The target is the Colicin E3-like ribonuclease domain-containing protein from Mycobacteriales, possibly just one domain of it.

Target sequence: MTYTPLPRDSPFLAGLERVSRNGGPHRFRDDDYIYEYDPTHGGELEIYNRQGYHRGVANVMTGEVIKPAVKGRRIDV

Starting nanobody, numbered sequentially along the chain: QVQLVESGGGLVQAGGSLRLSCAASGFTKSSPVMAWYRQAPGKEREWVAAISLRNNVAKYADSVKGRFTISRDNAKNTVYLQMNSLKPEDTAVYYCYVFREGQYWGQGTQVTVSA

This is the structural model for those sequences.
């Protein structure tokens, strides 16, 4: 299992607001979505809508959706 | 209406250079990143380069590092891809990409590199 640390200079992440949190995955947001960094699988972003429902998985460098939404996957917002 | 318009494609000999442009318009907010992808016939679309419009940090796919340079016009939402030392395997349709309030793709511009 490969662990990939949060990239320090991702062009996509540089445009997002970092969410301060006490524990848990690194979280970012824009006006439309919440993104959580997953260091497994070479590093990916989990995308959630503003209500916390999963909307897909994105390329950490570009934001391209590379995997579809997983039904029932959600986060606390 | 959101539009991404690519230009600058064409036919070039191996070892040659081309400069692609992508002009973005119609966004209600500045796009934080713009990227280039490419798709060769019969292959999956692949990421080539991305640049942050916030701080100009650029990243490249391994296959193009040292040969391609992504840059932007500070006055406009326009990015460029300078492609040097072109190889036949660089032949593809090149797409501009923006993730802002959704995923947006340009129509593509053909780049053909002859041996």
């Amino acid at each position: 299992m490969t662990y990939t640390p949060l990239p320090r200079d991702s062009p996509f992440l540089a445009g997002l607001e970092r969410v301060s949190r006490n524990g848990g995955p690194h979280r970012f947001r824009d006006d439309d979505y919440i993104y959580e960094y997953d260091p497994t699988h070479g590093g990916e972003l989990e995308i959630y809508n503003r209500q916390g429902y999963h909307r897909g998985v994105a390329n950490v460098m570009t934001g391209e959706v590379i995997k579809p939404a997983v039904k029932g996957r959600r986060i606390d917002v | 209406q959101v539009q991404l318009v690519e230009s600058g494609g064409g036919l070039v000999q191996a070892g040659g250079s081309l400069r692609l442009s992508c002009a973005a318009s119609g966004f209600t907010k500045s796009s934080p990143v713009m990227a280039w992808y490419r798709q060769a016939p019969g292959k999956e679309r692949e990421w080539v380069a991305a640049i942050s419009l916030r701080n100009n940090v650029a990243k490249y796919a391994d296959s193009v590092k040292g040969r391609f340079t992504i840059s932007r016009d500070n006055a406009k939402n326009t990015v460029y891809l300078q492609m040097n030392s072109l190889k036949p395997e660089d032949t593809a349709v090149y797409y501009c990409y923006v993730f802002r309030e959704g995923q947006y793709w340009g129509q593509g511009t053909q780049v053909t590199v002859s041996a």

All structures and binding outcomes here are computed predictions, and none comes from an assay.

## Round 1: Q103N

Q103N shortens an amide side chain in the binder's CDR3. The starting design, our first baseline, has no reliable pose, so Q103 has no assignable contacts. Note re Q103N: predicted affinity stays about the same. The pose remains uncertain, and we keep the baseline.

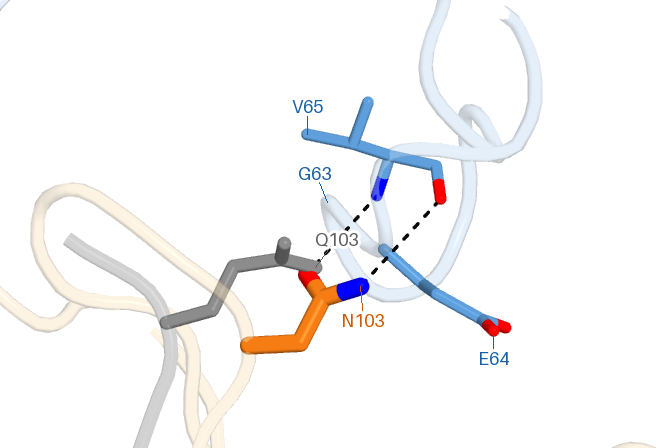
Q103N with target G63, E64 and V65, showing the old side chain in gray, the new one in orange and the target's residues in blue. Throughout, dashed lines are the polar contacts of just the one model drawn; the text follows the consensus of the predictions, so the two can differ.

## Round 2: Q103Y

Q103Y puts an aromatic ring at the same position. The predicted verdict on Q103Y is essentially unchanged binding. Neither a smaller amide nor a large ring settles the pose, which suggests the obstacle lies elsewhere.

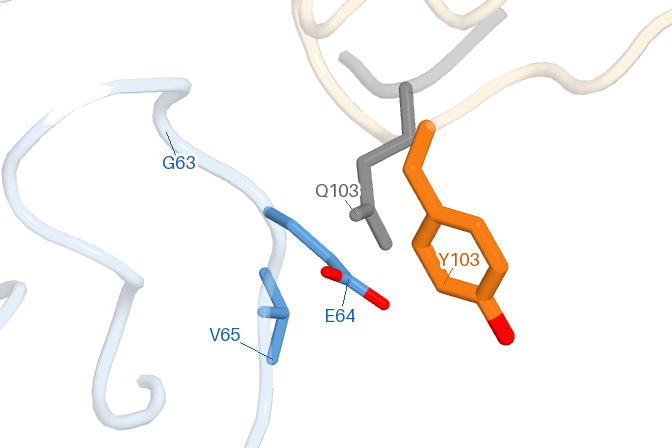
Q103Y with target G63, E64 and V65.

## Round 3: S52R and Y97H

S52R brings a long, positive side chain into CDR2, while Y97H shrinks a CDR3 ring. Neither original residue has known partners. In the S52R/Y97H variant, the binder's modelled hold on the target is weaker. With no trustworthy pose, the swaps' effects can't be separated, and both are dropped.

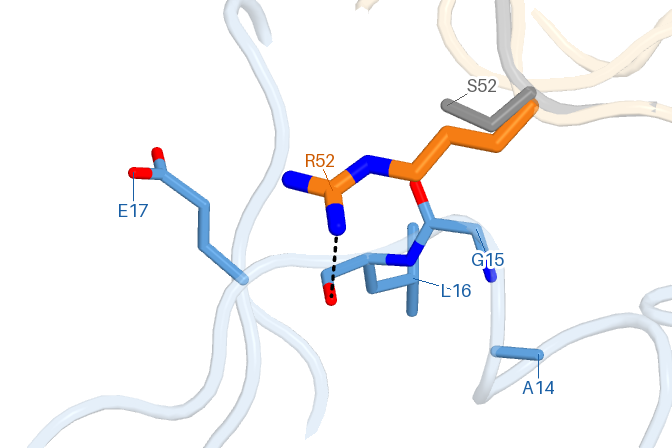
S52R with target A14, G15, L16 and E17, the old binder laid onto the new pose.

## Round 4: S52T

S52T keeps the serine's hydroxyl and adds a methyl branch. Bottom line on S52T: poorer predicted binding. Position 52 may dislike branching near the backbone, though there are no dependable contacts to check that against.

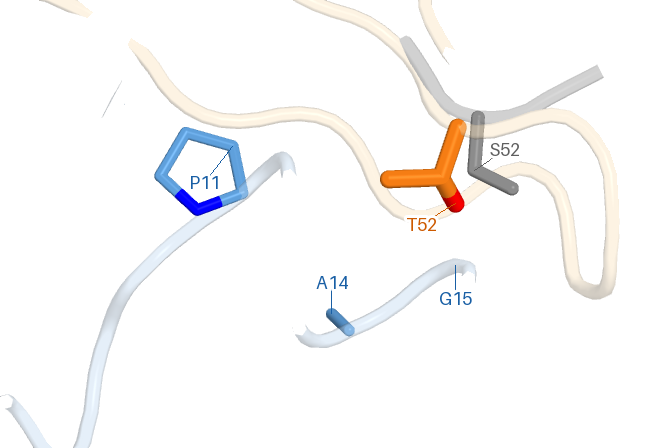
S52T with target P11, A14 and G15, the old binder laid onto the new pose.

## Round 5: Y97R

Y97R trades the CDR3 tyrosine for a flexible, positive side chain. The binder bearing Y97R is predicted to engage the target less tightly than the baseline does. Its placement is still unresolved, so the cause is unclear.

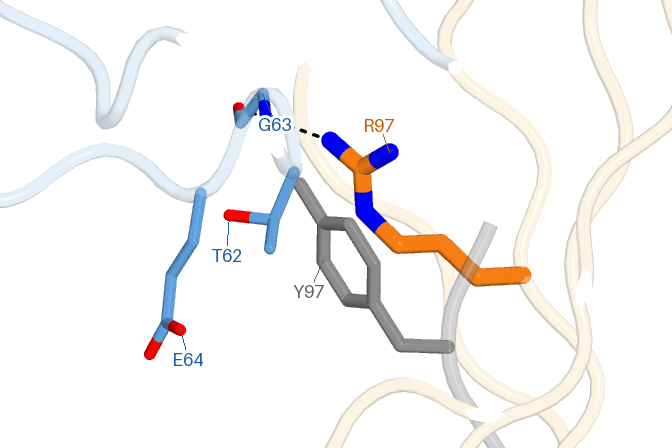
Y97R with target T62, G63 and E64.

## Round 6: Y97K

Y97K replaces the same tyrosine with lysine. The swap renders the binder less potent at binding the target, by prediction. Again no pose emerges, but together with arginine this hints that a long cation is a poor substitute for a ring here.

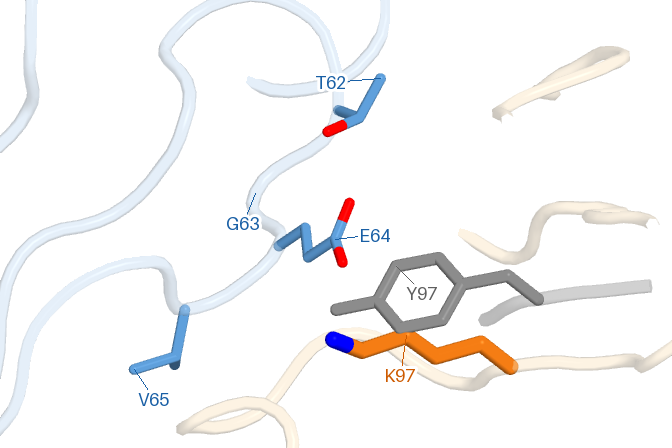
Y97K with target T62, G63, E64 and V65.

## Round 7: S52F

S52F exchanges the small, polar CDR2 serine for a hydrophobic ring. Note re S52F: it weakens predicted affinity for the target. Bulk or the lost polar group could be responsible, but the model is too uncertain to say.

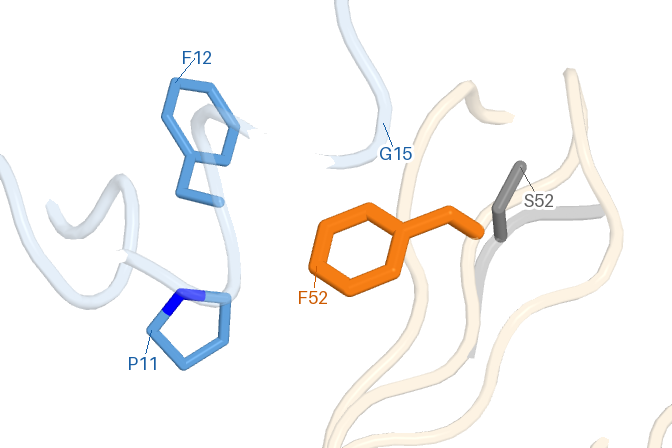
S52F with target P11, F12 and G15, the old binder laid onto the new pose.

## Round 8: A50Y

A50Y greatly enlarges another CDR2 residue with no established contacts. The computed verdict on A50Y is reduced binding. Crowding is plausible, though no firm pose supports it. The starting design remains the baseline.

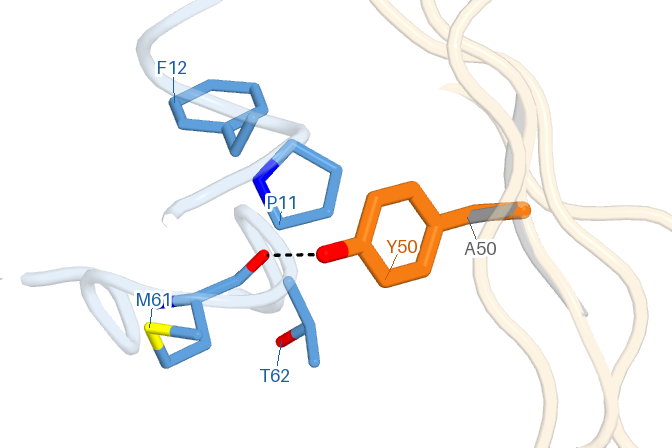
A50Y with target P11, F12, M61 and T62, the old binder laid onto the new pose.

## Round 9: V33A and M34I

In CDR1, V33A trims a valine and M34I replaces methionine with a branched side chain. Neither old residue has a defined target partner. In the V33A/M34I variant, the binder's predicted hold is stronger, and this becomes the baseline.

A credible pose now appears. The binder's A33 rests against target P11 and F12, while I34 makes no consistent contact. Alanine may let that hydrophobic patch approach more closely, and isoleucine may adjust the nanobody's core, but neither swap is tested alone.

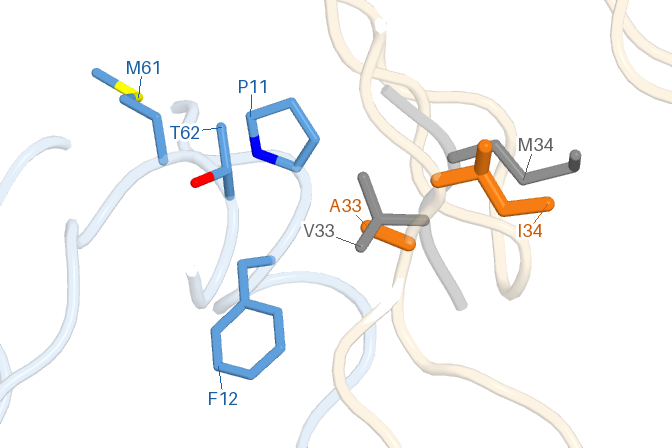
V33A and M34I with target P11, F12, M61 and T62.

## Round 10: P32I

P32I replaces a CDR1 proline that lies against target F12, G15 and L16. Bottom line on P32I: predicted binding is about the same, so proline stays.

I32 has no lasting target contact. The binder's R54 gives up its contact with target G15 and moves its hydrogen bond from the backbone of L16 to that of A14. Binder R45 also loses a salt bridge to target E64. The proline's packing seems dispensable.

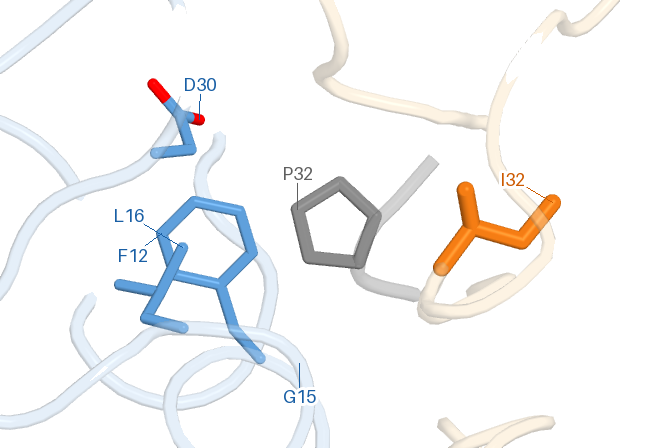
P32I with target F12, G15, L16 and D30.

## Round 11: V57F and Y97W

V57F enlarges a CDR2 valine that touches target A14. Y97W enlarges the tyrosine, which sits against target G63 and E64 and hydrogen-bonds to the G63 backbone. The binder bearing both is predicted to engage the target far less tightly than the baseline does. The pose is no longer reliable. Either ring might overfill its site, and we keep neither.

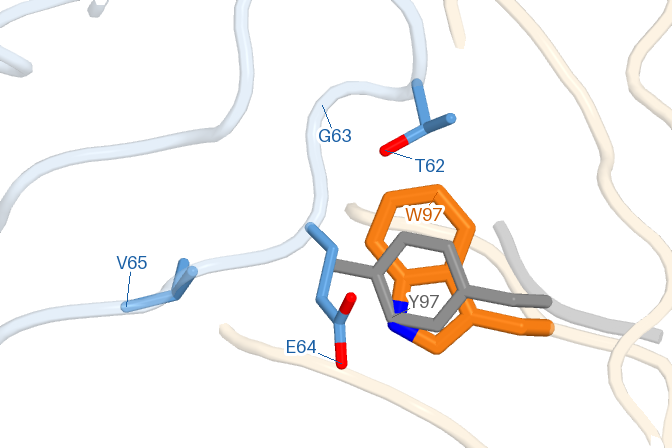
Y97W with target T62, G63, E64 and V65.

## Round 12: Y97H

Y97H, now on its own, gives a smaller ring to the residue contacting target G63 and E64. It renders the binder more potent at binding in the model, and joins the baseline.

H97 packs against target E64 but loses the G63 contacts, hydrogen bond included, while binder Q103 gains contact with E64. A compact polar ring may fit beside this glutamate better than a longer side chain. The same swap was in round 3's weaker design, but with S52R and without the CDR1 changes, so context probably matters.

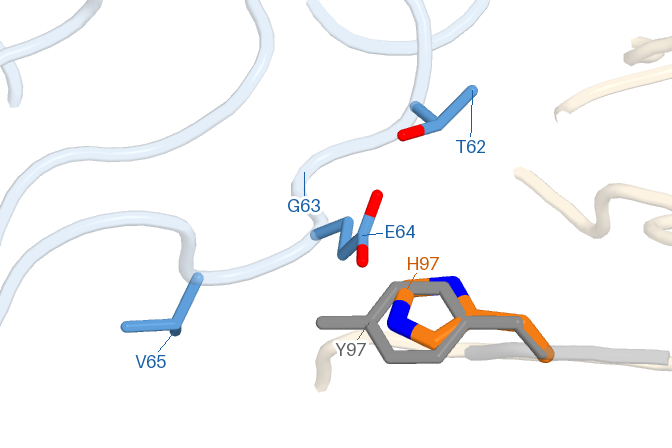
Y97H with target T62, G63, E64 and V65.

## Round 13: S52N

S52N introduces an amide where serine now touches target P11. Note re S52N: it improves predicted affinity, and is carried forward.

N52 hydrogen-bonds to the backbone of target P11 and nestles against P11 and A14. Binder N55 gains a hydrogen bond to the A14 backbone, while binder P32 leaves target F12, G15 and L16. Asparagine probably has the right reach and polarity for this exposed backbone. Threonine, phenylalanine and arginine offer different shapes, though they were tried on the earlier, unsettled design.

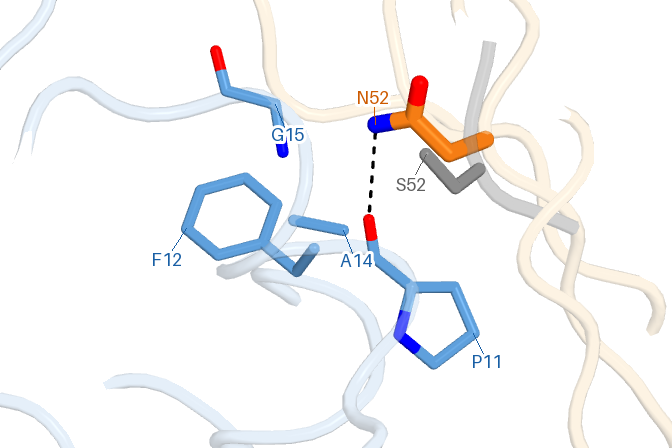
S52N with target P11, F12, A14 and G15.

## Round 14: E101M

E101M removes a negative CDR3 charge that sits close to the target's likewise negative D32. The predicted verdict on E101M is sharply reduced binding, so it is discarded. The model can no longer place the binder with confidence. Relieving repulsion should help, so the old contacts don't explain this. Perhaps a long hydrophobic side chain disturbs the loop.

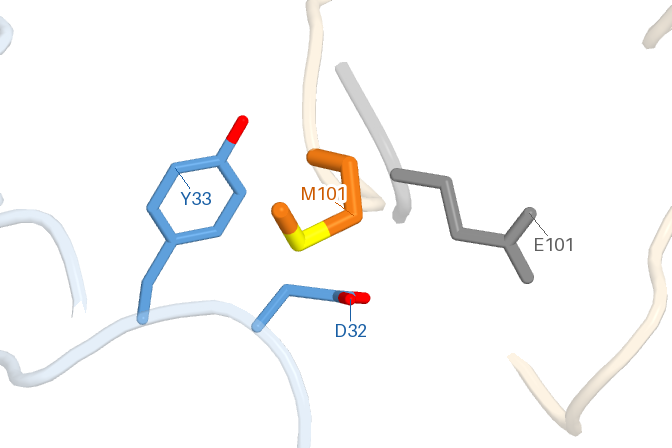
E101M with target D32 and Y33, the variant laid onto the earlier design's pose.

## Round 15: V57L

V57L lengthens the valine, which now contacts target P11 and A14. In the V57L variant, the binder's computed hold is roughly unchanged, and the baseline stands.

L57 leans on target D9 instead. Binder N55 loses its hydrogen bond to target A14, and binder R45 its salt bridge to target E64. The new packing may just offset these losses.

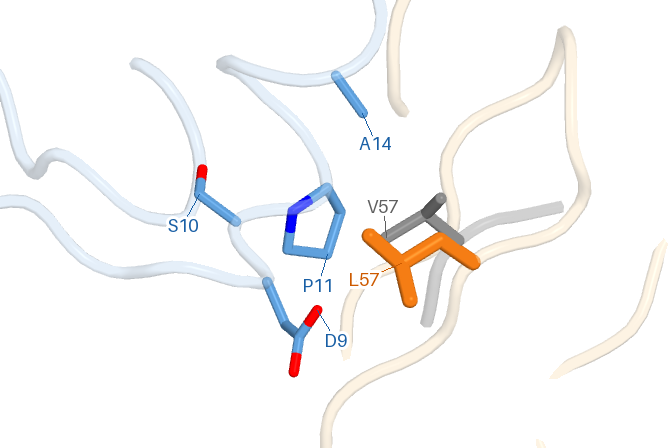
V57L with target D9, S10, P11 and A14.

## Round 16: I51F and R54Y

Both swaps add rings to CDR2. I51 only grazes target P11, while R54 touches target G15 and hydrogen-bonds to the A14 backbone. Bottom line on I51F plus R54Y: much poorer predicted binding, and neither is kept.

No convincing pose survives. Position 51 usually points into a nanobody's core, where phenylalanine could distort the loop, but the tyrosine could also be responsible.

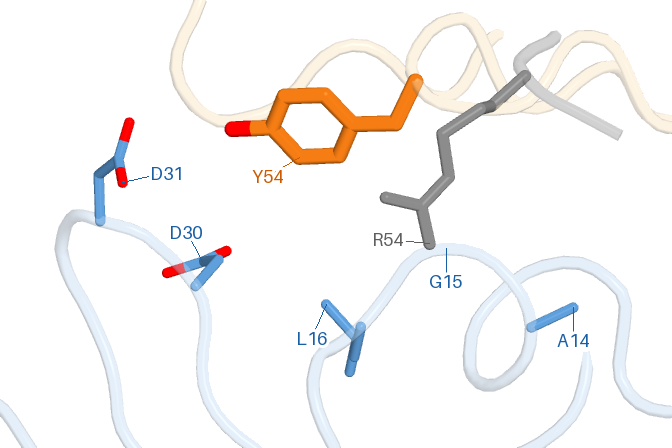
R54Y with target A14, G15, L16, D30 and D31.

## Round 17: V57L and E101G

V57L again replaces the valine against target P11 and A14, and E101G removes the acidic side chain near target D32. The binder bearing this pair is expected to engage the target more tightly than the baseline does, and both swaps carry forward.

L57 again meets target D9, and binder N55 again loses its bond to A14. G101 just brushes target D32 and Y33. Since V57L alone made little difference, E101G probably supplies the gain, at least alongside leucine. Glycine removes the repulsion without methionine's bulk, and may let CDR3 bend more comfortably.

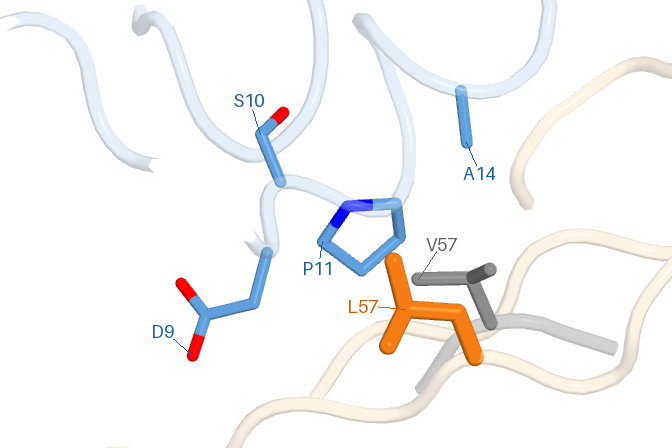
V57L with target D9, S10, P11 and A14.

## Round 18: R54L

R54L puts a neutral, hydrophobic side chain in place of the arginine that hydrogen-bonds to the target's A14 backbone. It renders the binder neither clearly more nor less potent in predicted binding, so arginine stays. L54 makes only glancing contact with target G15, suggesting that the lost bond contributes little.

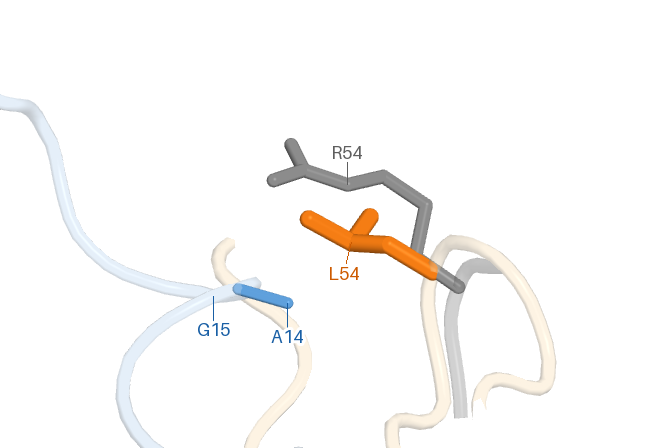
R54L with target A14 and G15.

## Round 19: A33F

A33F places a large ring where the CDR1 alanine meets target P11. Note re A33F: it greatly weakens predicted affinity, and is not kept. The pose becomes unreliable. Given that it first settled when V33A and M34I went in, this spot probably has room for very little side chain.

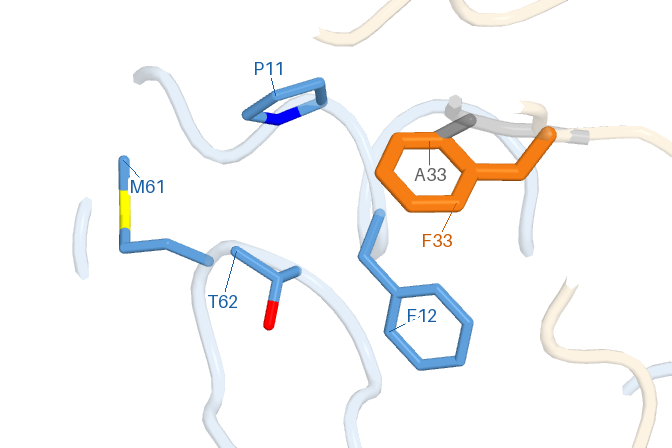
A33F with target P11, F12, M61 and T62.

## The resulting design

The best design is the one from round 17, carrying V33A, M34I, S52N, V57L, Y97H and E101G. It has a confidently modelled interface and far better predicted binding than the start.

Final sequence: QVQLVESGGGLVQAGGSLRLSCAASGFTKSSPAIAWYRQAPGKEREWVAAINLRNNLAKYADSVKGRFTISRDNAKNTVYLQMNSLKPEDTAVYYCHVFRGGQYWGQGTQVTVSA

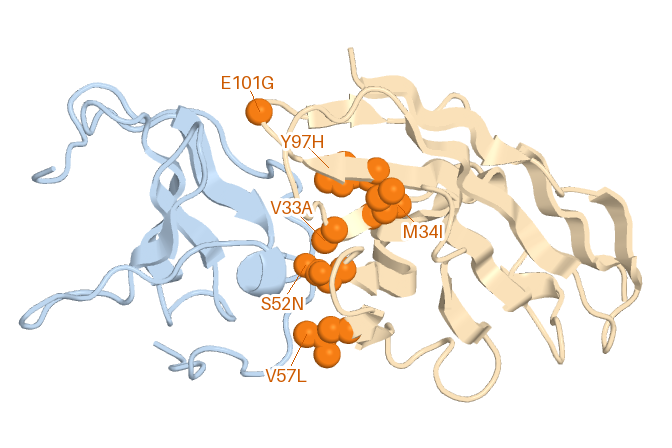
The whole final complex, with the target in pale blue, the binder in pale orange and the side chains that differ from the start as orange spheres.

## What this target wants

Around target P11, the predictions favor a close fit: alanines at binder positions 33 and 50, and asparagine at 52 to bond with the backbone. Beside target E64 they favor a compact histidine at 97, and near target D32 they favor glycine at 101 over glutamate or methionine.

Several unchanged residues also carry the modelled interface. Binder F99 lies against target F12, Y33, Y35, I47, G63 and V65, a largely hydrophobic surface suited to an aromatic ring. Binder Y37 hydrogen-bonds to target T62 and E64, W47 covers M61 and T62, W105 meets E64, and Q103 bonds to the V65 backbone. Binder K29, K59 and R100 form salt bridges with target D32, D9 and D30 respectively. Apart from Q103, these were never varied, so their importance is inferred from the structure.

Binder positions 32, 54 and 57 tolerate the aliphatic replacements tried. The predictions argue against large rings at 33, 50 and 52, threonine at 52, and long cations at 97, although only the position 33 result starts from a reliable pose. The paired aromatic swaps V57F/Y97W and I51F/R54Y are also strongly disfavored.